# Design review: a minibinder along the strand edge of a sigma-54 interaction domain

A serine sat at the middle of the site, on an accessible β-strand where both its backbone and its side chain could take hydrogen bonds. It belonged to the target, a bacterial sigma-54 factor interaction domain-containing protein. All structures and binding outcomes described here were computed, and none was measured in an assay.

Target sequence: SGTGKELVARTIHAQGSRAGGPFMPVNCGAIPSELMESEFFGHKKGSFTGATSDKPGLFQAADGGTLFLDEVAELPLPMQVKLLRAIQEKSVRPVGAQGEVPVDVRILSATHKDLSQLVADGRFRHDLYYR

Starting 74-residue minibinder: QNVFFIFDWPDEEGKLSSRFIARAAEIVAQLADDEELDEEEIERIVKEAIEAARKGPEAARRFTRDLARRRRRR

This is the structural model for those sequences.
Amino acid sequence: SGTGKELVARTIHAQGSRAGGPFMPVNCGAIPSELMESEFFGHKKGSFTGATSDKPGLFQAADGGTLFLDEVAELPLPMQVKLLRAIQEKSVRPVGAQGEVPVDVRILSATHKDLSQLVADGRFRHDLYYR
Amino acid sequence: QNVFFIFDWPDEEGKLSSRFIARAAEIVAQLADDEELDEEEIERIVKEAIEAARKGPEAARRFTRDLARRRRRR
Repeated sequence: SGTGKELVARTIHAQGSRAGGPFMPVNCGAIPSELMESEFFGHKKGSFTGATSDKPGLFQAADGGTLFLDEVAELPLPMQVKLLRAIQEKSVRPVGAQGEVPVDVRILSATHKDLSQLVADGRFRHDLYYR
Repeated sequence: QNVFFIFDWPDEEGKLSSRFIARAAEIVAQLADDEELDEEEIERIVKEAIEAARKGPEAARRFTRDLARRRRRR
């Protein structure tokens, strides 16, 4: 993109210990909510209508590198729970899969919204905010 | 009005260094949005912020304070 946020995030990645790994930018507001879990965590063929093949998620694509979550406040609360779990457990479970896949991903995030207000309104997880 | 959060960075130095880097990133992103910085200058300032954070909390606070003054003058 042409935004300063993404350029800054790319530079943080390039200057960090994971500079040799992938840099995966994601605009959380651009992903339809019904596809979001599959985009982040991947899916097995047949796990839902339209799942015509296995697909790795963005966490897997960013393994060993950096996942930049622009507009992180746009995540629905259930996705925030799954994001927190992925950070804590360093693993993800693709949709329709029985097992978890280990991932080692640095998370950078940005938002233009007031997260303290969203936490107060119940639209952003308190535990994710304090991480 | 950009807000940056950095999870797990730098992992050995704790959240204090991450917050200083995040604050510097916010200021630089705003300046870049205002078309006041080219890509090379953005990279240089971010590198300087990381180096300041690695030196310790006093260096990080001084760097962030000086950077915030630059933004206000614009």

The binder's V3, F5 and F7 paired backbone to backbone with target T111, S109 and I107, while two binder helices covered the target helix that carries L7, V8, I12 and Q15. Each step made replacements in the parent, the best design up to that point, and these were carried forward only when the variant became the new parent.

## The paired strand and the first helix

Step 1 made N2L and D8A, and the predicted bond with the target was about as strong as in the parent. Binder position 2 moved from target K5 to H112, and position 8 gave up a marginal contact with target R106. Neither original side chain appeared essential.

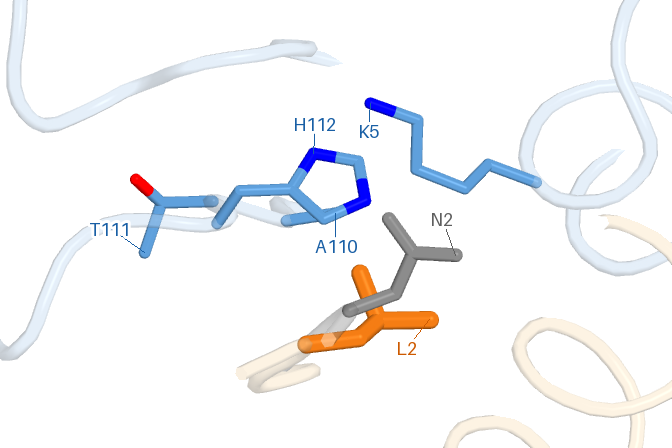
N2L near target K5 and H112, with the old side chain gray, the new one orange and target residues blue. These views use one predicted model apiece and draw its polar contacts as dashes; the discussion ignores those that don't recur across predictions.

In step 2, F4H with A29P probably impaired binding. Binder F4 had rested against target K5, V8 and A110, but the variant could not be placed reliably. A polar ring may have suited that surface poorly, or proline may have disrupted the first helix.

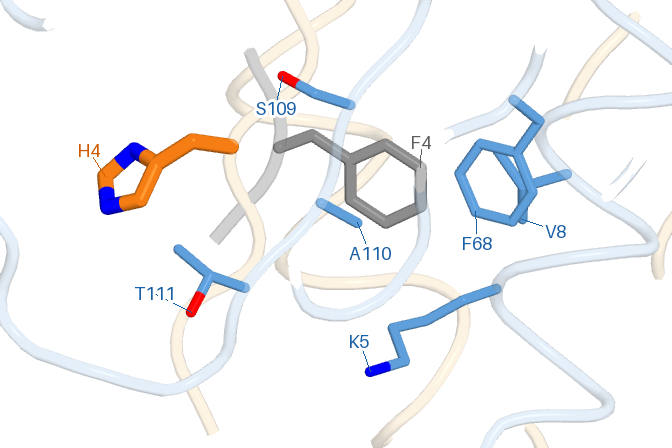
F4H among target K5, V8, F68 and A110.

The F5W and D8K variant of step 3 was predicted to perform worse than the parent. Binder F5 had lain against target L115 and Y129, and D8 had grazed target R106. No dependable complex emerged, so crowding by tryptophan and repulsion between lysine and arginine remained conjectures.

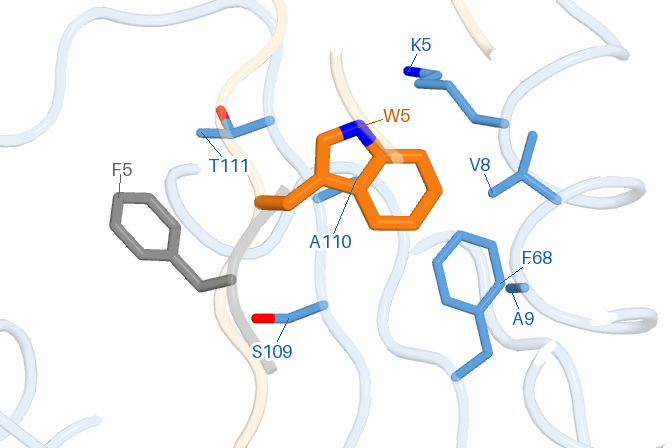
F5W with target V8, F68, S109 and T111.

The F5M and A29L variant of step 4 bound the target better in the prediction and became the parent. Binder A29 had scarcely reached target K5, whereas leucine covered G4, K5 and V8. Binder M5 kept the strand pairing and the contact with target L115, though not Y129, and binder F4 shifted toward target A9 and I12. Leucine plausibly filled a gap between the helices, but neither replacement was tested alone.

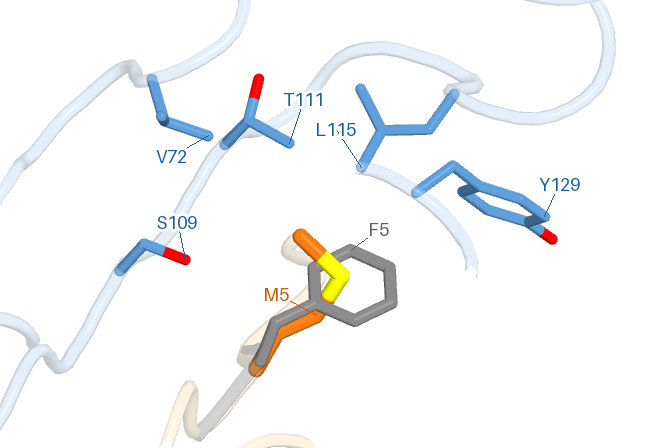
F5M near target S109, L115 and Y129.

With A25R and L29K in step 5, the modelled bond was about as strong as in the parent. Both positions had faced target V8, and neither charged side chain found a lasting partner. The binder sat differently on the target, so the tie said little about lysine in the original arrangement.

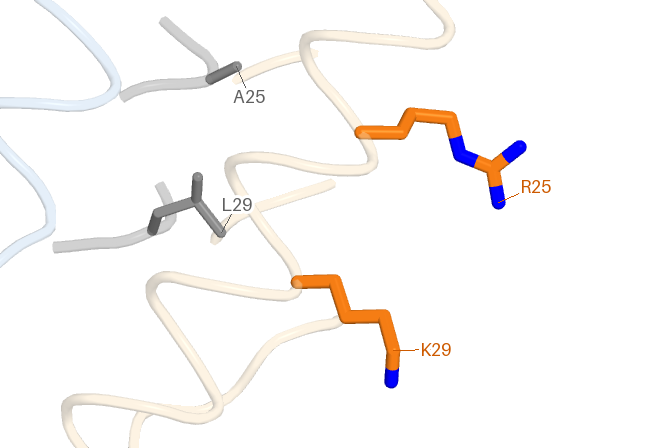
L29K and A25R, with the old binder superimposed on the new placement.

In step 6, E12L with L29K probably weakened binding. The binder's loop lost the salt bridge from E12 to target R18, and binder K29 reached target G4 and K5 but not V8. Either loss could have outweighed the hydrogen bonds gained elsewhere.

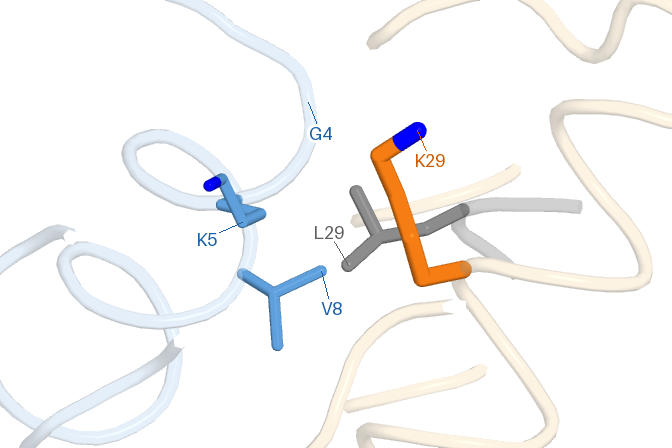
L29K facing target G4, K5 and V8.

Step 7 combined F7I and L29V, and the variant was computed to perform worse than the parent. Binder I7 kept target I107 and R131 and added I87, while the shorter V29 no longer reached target G4. Binder F4 also withdrew from target A9 and I12, suggesting a looser fit against that helix.

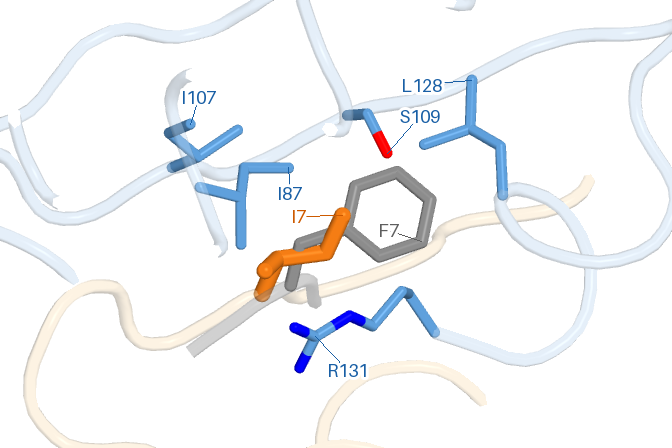
F7I among target I87, I107, L128 and R131.

## The helical face and the end of the strand

The I21S and I42V variant of step 8 was predicted to bind the target worse. In the binder's first helix, S21 only brushed target I12, where isoleucine had sat firmly. In the second, V42 still met target L7. Lost hydrophobic cover at position 21 seemed the likelier cause.

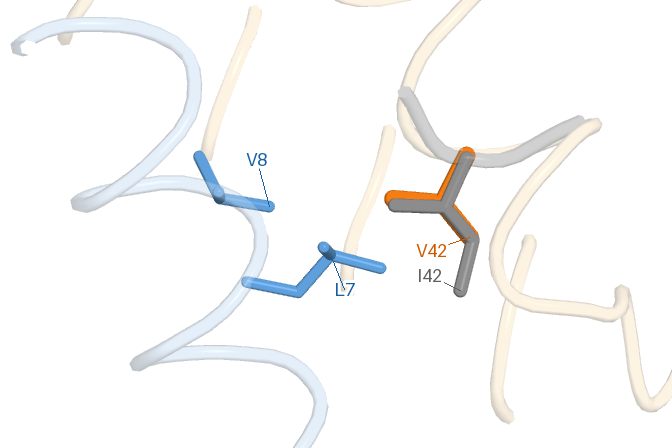
I42V beside target L7 and V8.

Step 9 made F7L and D8Q, and the predicted bond was far stronger than in the parent, so both were carried forward. Binder L7 fitted against target I107, S109 and L128, where phenylalanine had met I107 and R131. Binder position 8 exchanged a salt bridge with target R106 for a hydrogen bond to the backbone of target I87 and backbone pairing with I107. Together, the smaller hydrophobic side chain and the neutral amide apparently let the strands pair further along.

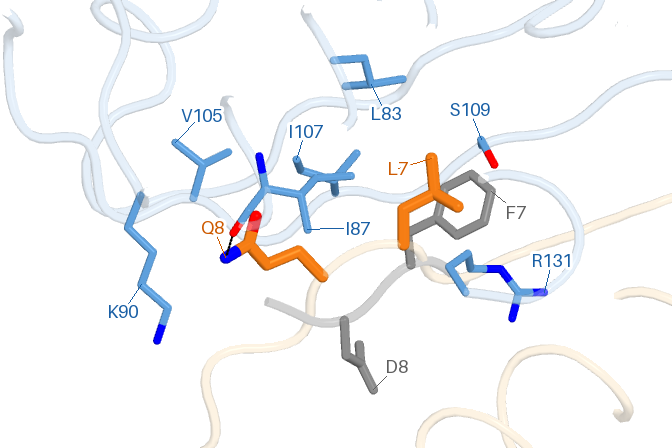
F7L and D8Q near target I87, I107, S109 and R131.

In step 10, V3L with I42P probably impaired binding. Binder L3 retained target T111 and added L115, but P42 lost target L7, as did the nearby binder E39. Proline lacks the amide hydrogen that a helix uses, so it may have distorted the second helix.

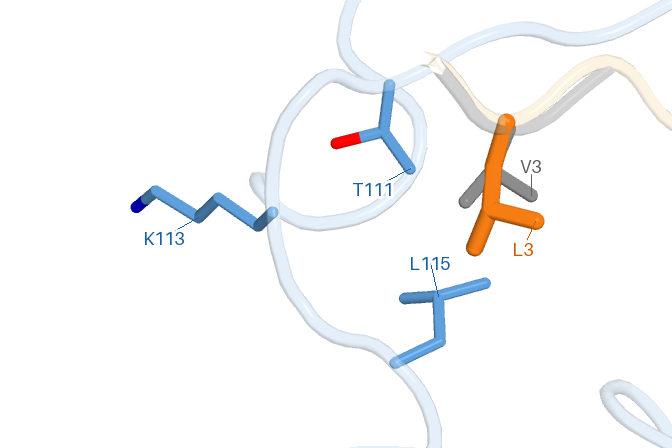
V3L near target T111, K113 and L115.

The I42V and E43R variant of step 11 performed on par with the parent in the prediction. Both binder positions stayed against target L7, and R43 also reached target T11. This edge seemed tolerant of a smaller side chain and a reversed charge, which strengthened the suspicion of I21S in step 8.

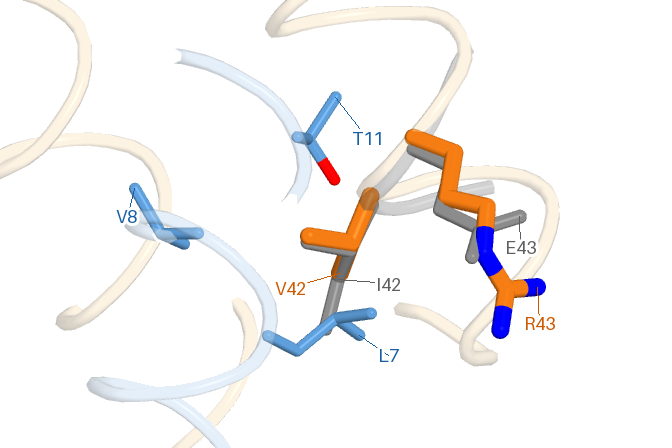
E43R and I42V facing target L7, V8 and T11.

## The loop and the strand leading into it

The W9I and V28Y variant of step 12 was expected to bind the target far worse. Binder W9 had spanned target I12, R106 and L108, while V28 had lain at the fringe of target V8. The variant had no trustworthy placement, leaving lost tryptophan contacts and crowding by tyrosine as untested explanations.

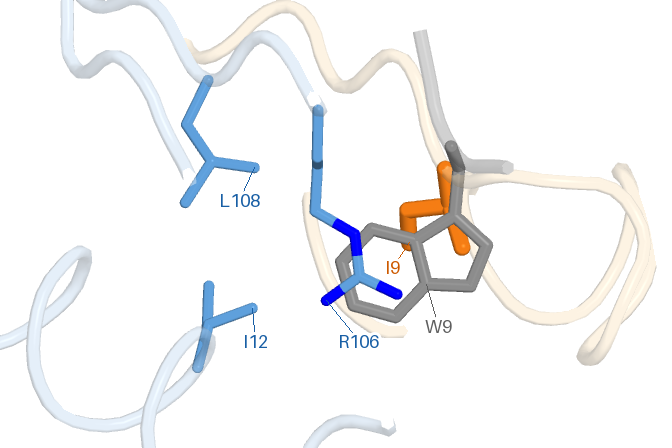
W9I near target I12, R106 and L108.

With N2P and P10D in step 13, the computed bond was stronger, and this variant became the parent. Binder P10 had leaned on target V105 and R106, whereas aspartate formed salt bridges with target R18 and R106. Binder position 2 stayed peripheral. Charge pairing was the more evident explanation, although a contribution from P2 could not be excluded.

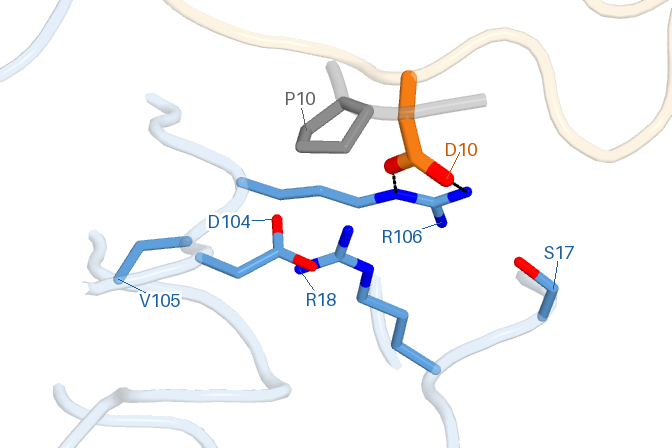
P10D near target R18, D104, V105 and R106.

In step 14, L7V with K47R probably impaired binding severely. Binder R47 met target Q15 as lysine had. Binder V7 kept its backbone pairing but lost the close fit against target I107, S109 and L128, and Q8 lost its hydrogen bond to target I87. Valine was perhaps too short for this pocket.

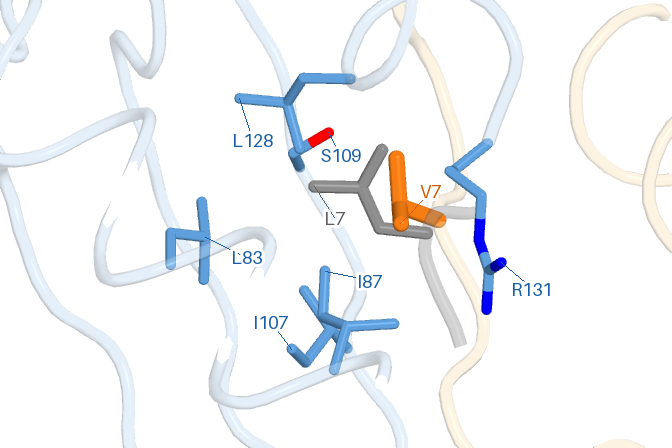
L7V among target I87, I107, S109 and L128.

Step 15 introduced I6M and W9P, and the variant was predicted to perform on par with the parent. Binder P9 surrendered nearly all of tryptophan's contacts, while M6 kept target L108 and extended to I12. Methionine may have compensated by covering part of the vacated surface.

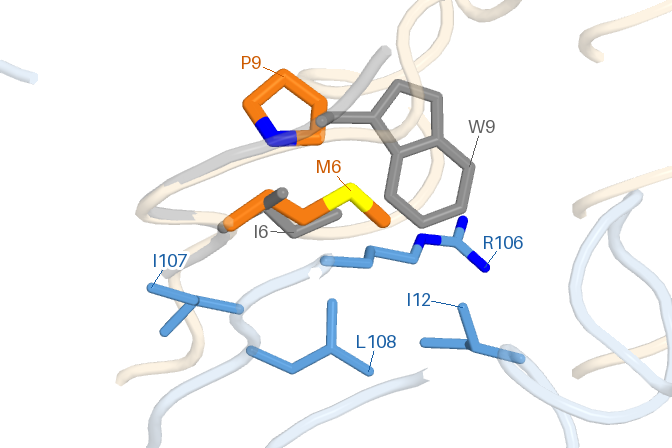
I6M and W9P beside target I12, R106 and L108.

The I6M and S18A variant of step 16 bound the target worse as modelled. Binder M6 again added target I12, and position 18 had no persistent contact before or after. Binder D10 came near the like-charged target D104, but the contacts did not clearly explain the decline.

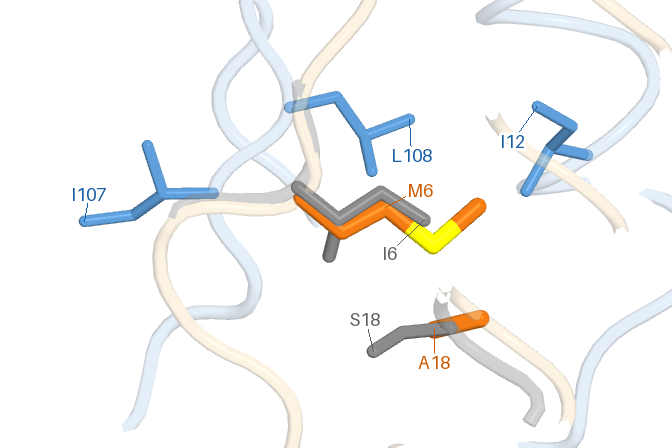
I6M and S18A with target I12, I107 and L108.

Step 17 made L7M and L29M, and the predicted bond was far weaker than in the parent. Binder M7 only skimmed the target strand, positions 7 and 8 both lost their pairing with target I107, and binder M29 missed target V8. The end of the binder's strand seemed to have peeled away, even though both replacements were hydrophobic.

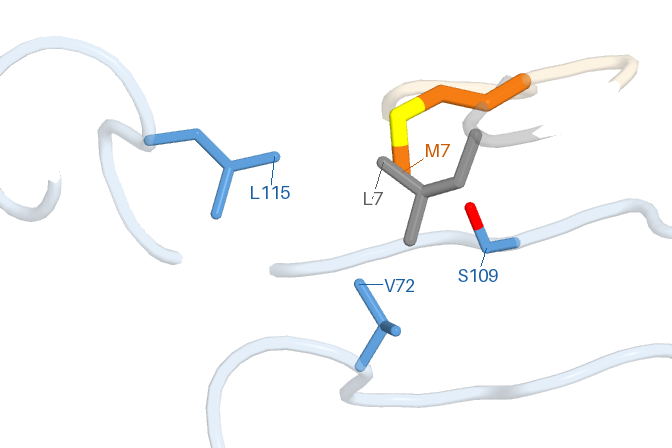
L7M with target V72, S109 and L115, the old binder superimposed on the new placement.

In step 18, L7V with Q8E probably weakened binding greatly. Binder V7 touched target I87, I107 and R131 but not L128. Binder E8 lost glutamine's hydrogen bonds to target I87 and I107. A glutamate side chain cannot donate a hydrogen bond to a backbone carbonyl, which may have added to the cost of valine.

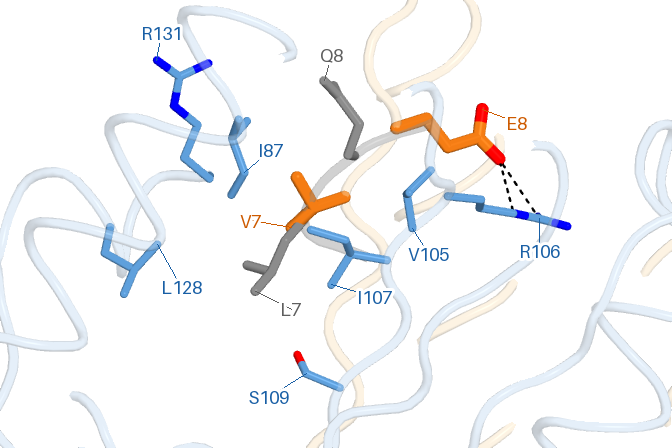
L7V and Q8E near target I87, R106, I107 and L128.

The M5A and E12R variant of step 19 was computed to perform far worse than the parent. Binder A5 kept its hydrogen bonds with target S109 but lost L115 and F124, and binder L7 slipped off target L128. Position 12 held no stable contact in either design. Lost hydrophobic burial was the simplest reading, though the charge reversal may also have mattered.

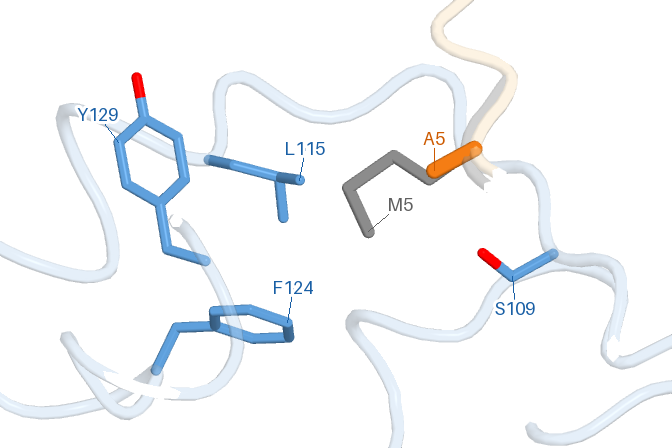
M5A near target S109, L115, F124 and Y129.

## The interface as a whole

The best design came from step 13 and was predicted to bind far better than the start. It carried N2P, F5M, F7L, D8Q, P10D and A29L.

Final sequence: QPVFMILQWDDEEGKLSSRFIARAAEIVLQLADDEELDEEEIERIVKEAIEAARKGPEAARRFTRDLARRRRRR

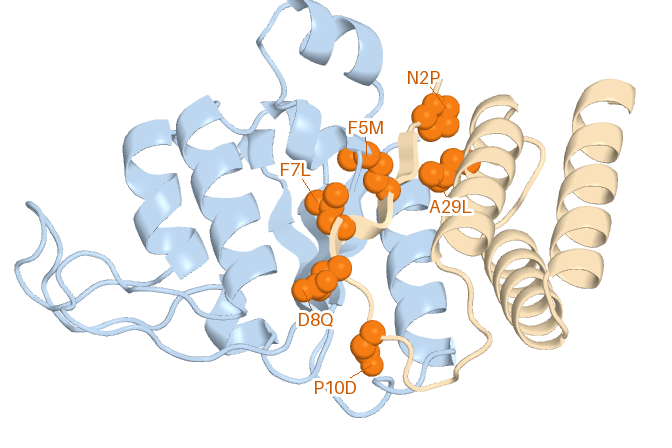
The final complex, with the target pale blue, the binder pale orange and side chains that differ from the start as orange spheres.

The predictions favored a binder strand paired with target T111, S109 and I107, supported by hydrophobic side chains of the right shape. These were methionine at binder position 5 against target L115 and F124, leucine at 7 reaching target L128, and phenylalanine at 4 facing target V8, A9 and I12. Beyond them the preference turned polar, with glutamine at binder position 8 for the backbone of target I87 and aspartate at 10 for target R18 and R106. Over the target helix, the favored designs kept isoleucine at binder position 21 and leucine at 29, while positions 42 and 43 allowed some variation.

Because replacements came in pairs, these individual assignments remained inferences. On that basis, the predictions argued against proline within the binder's helices, histidine at 4, alanine or tryptophan at 5, glutamate at 8, a small polar residue at 21, and β-branched side chains or methionine at 7.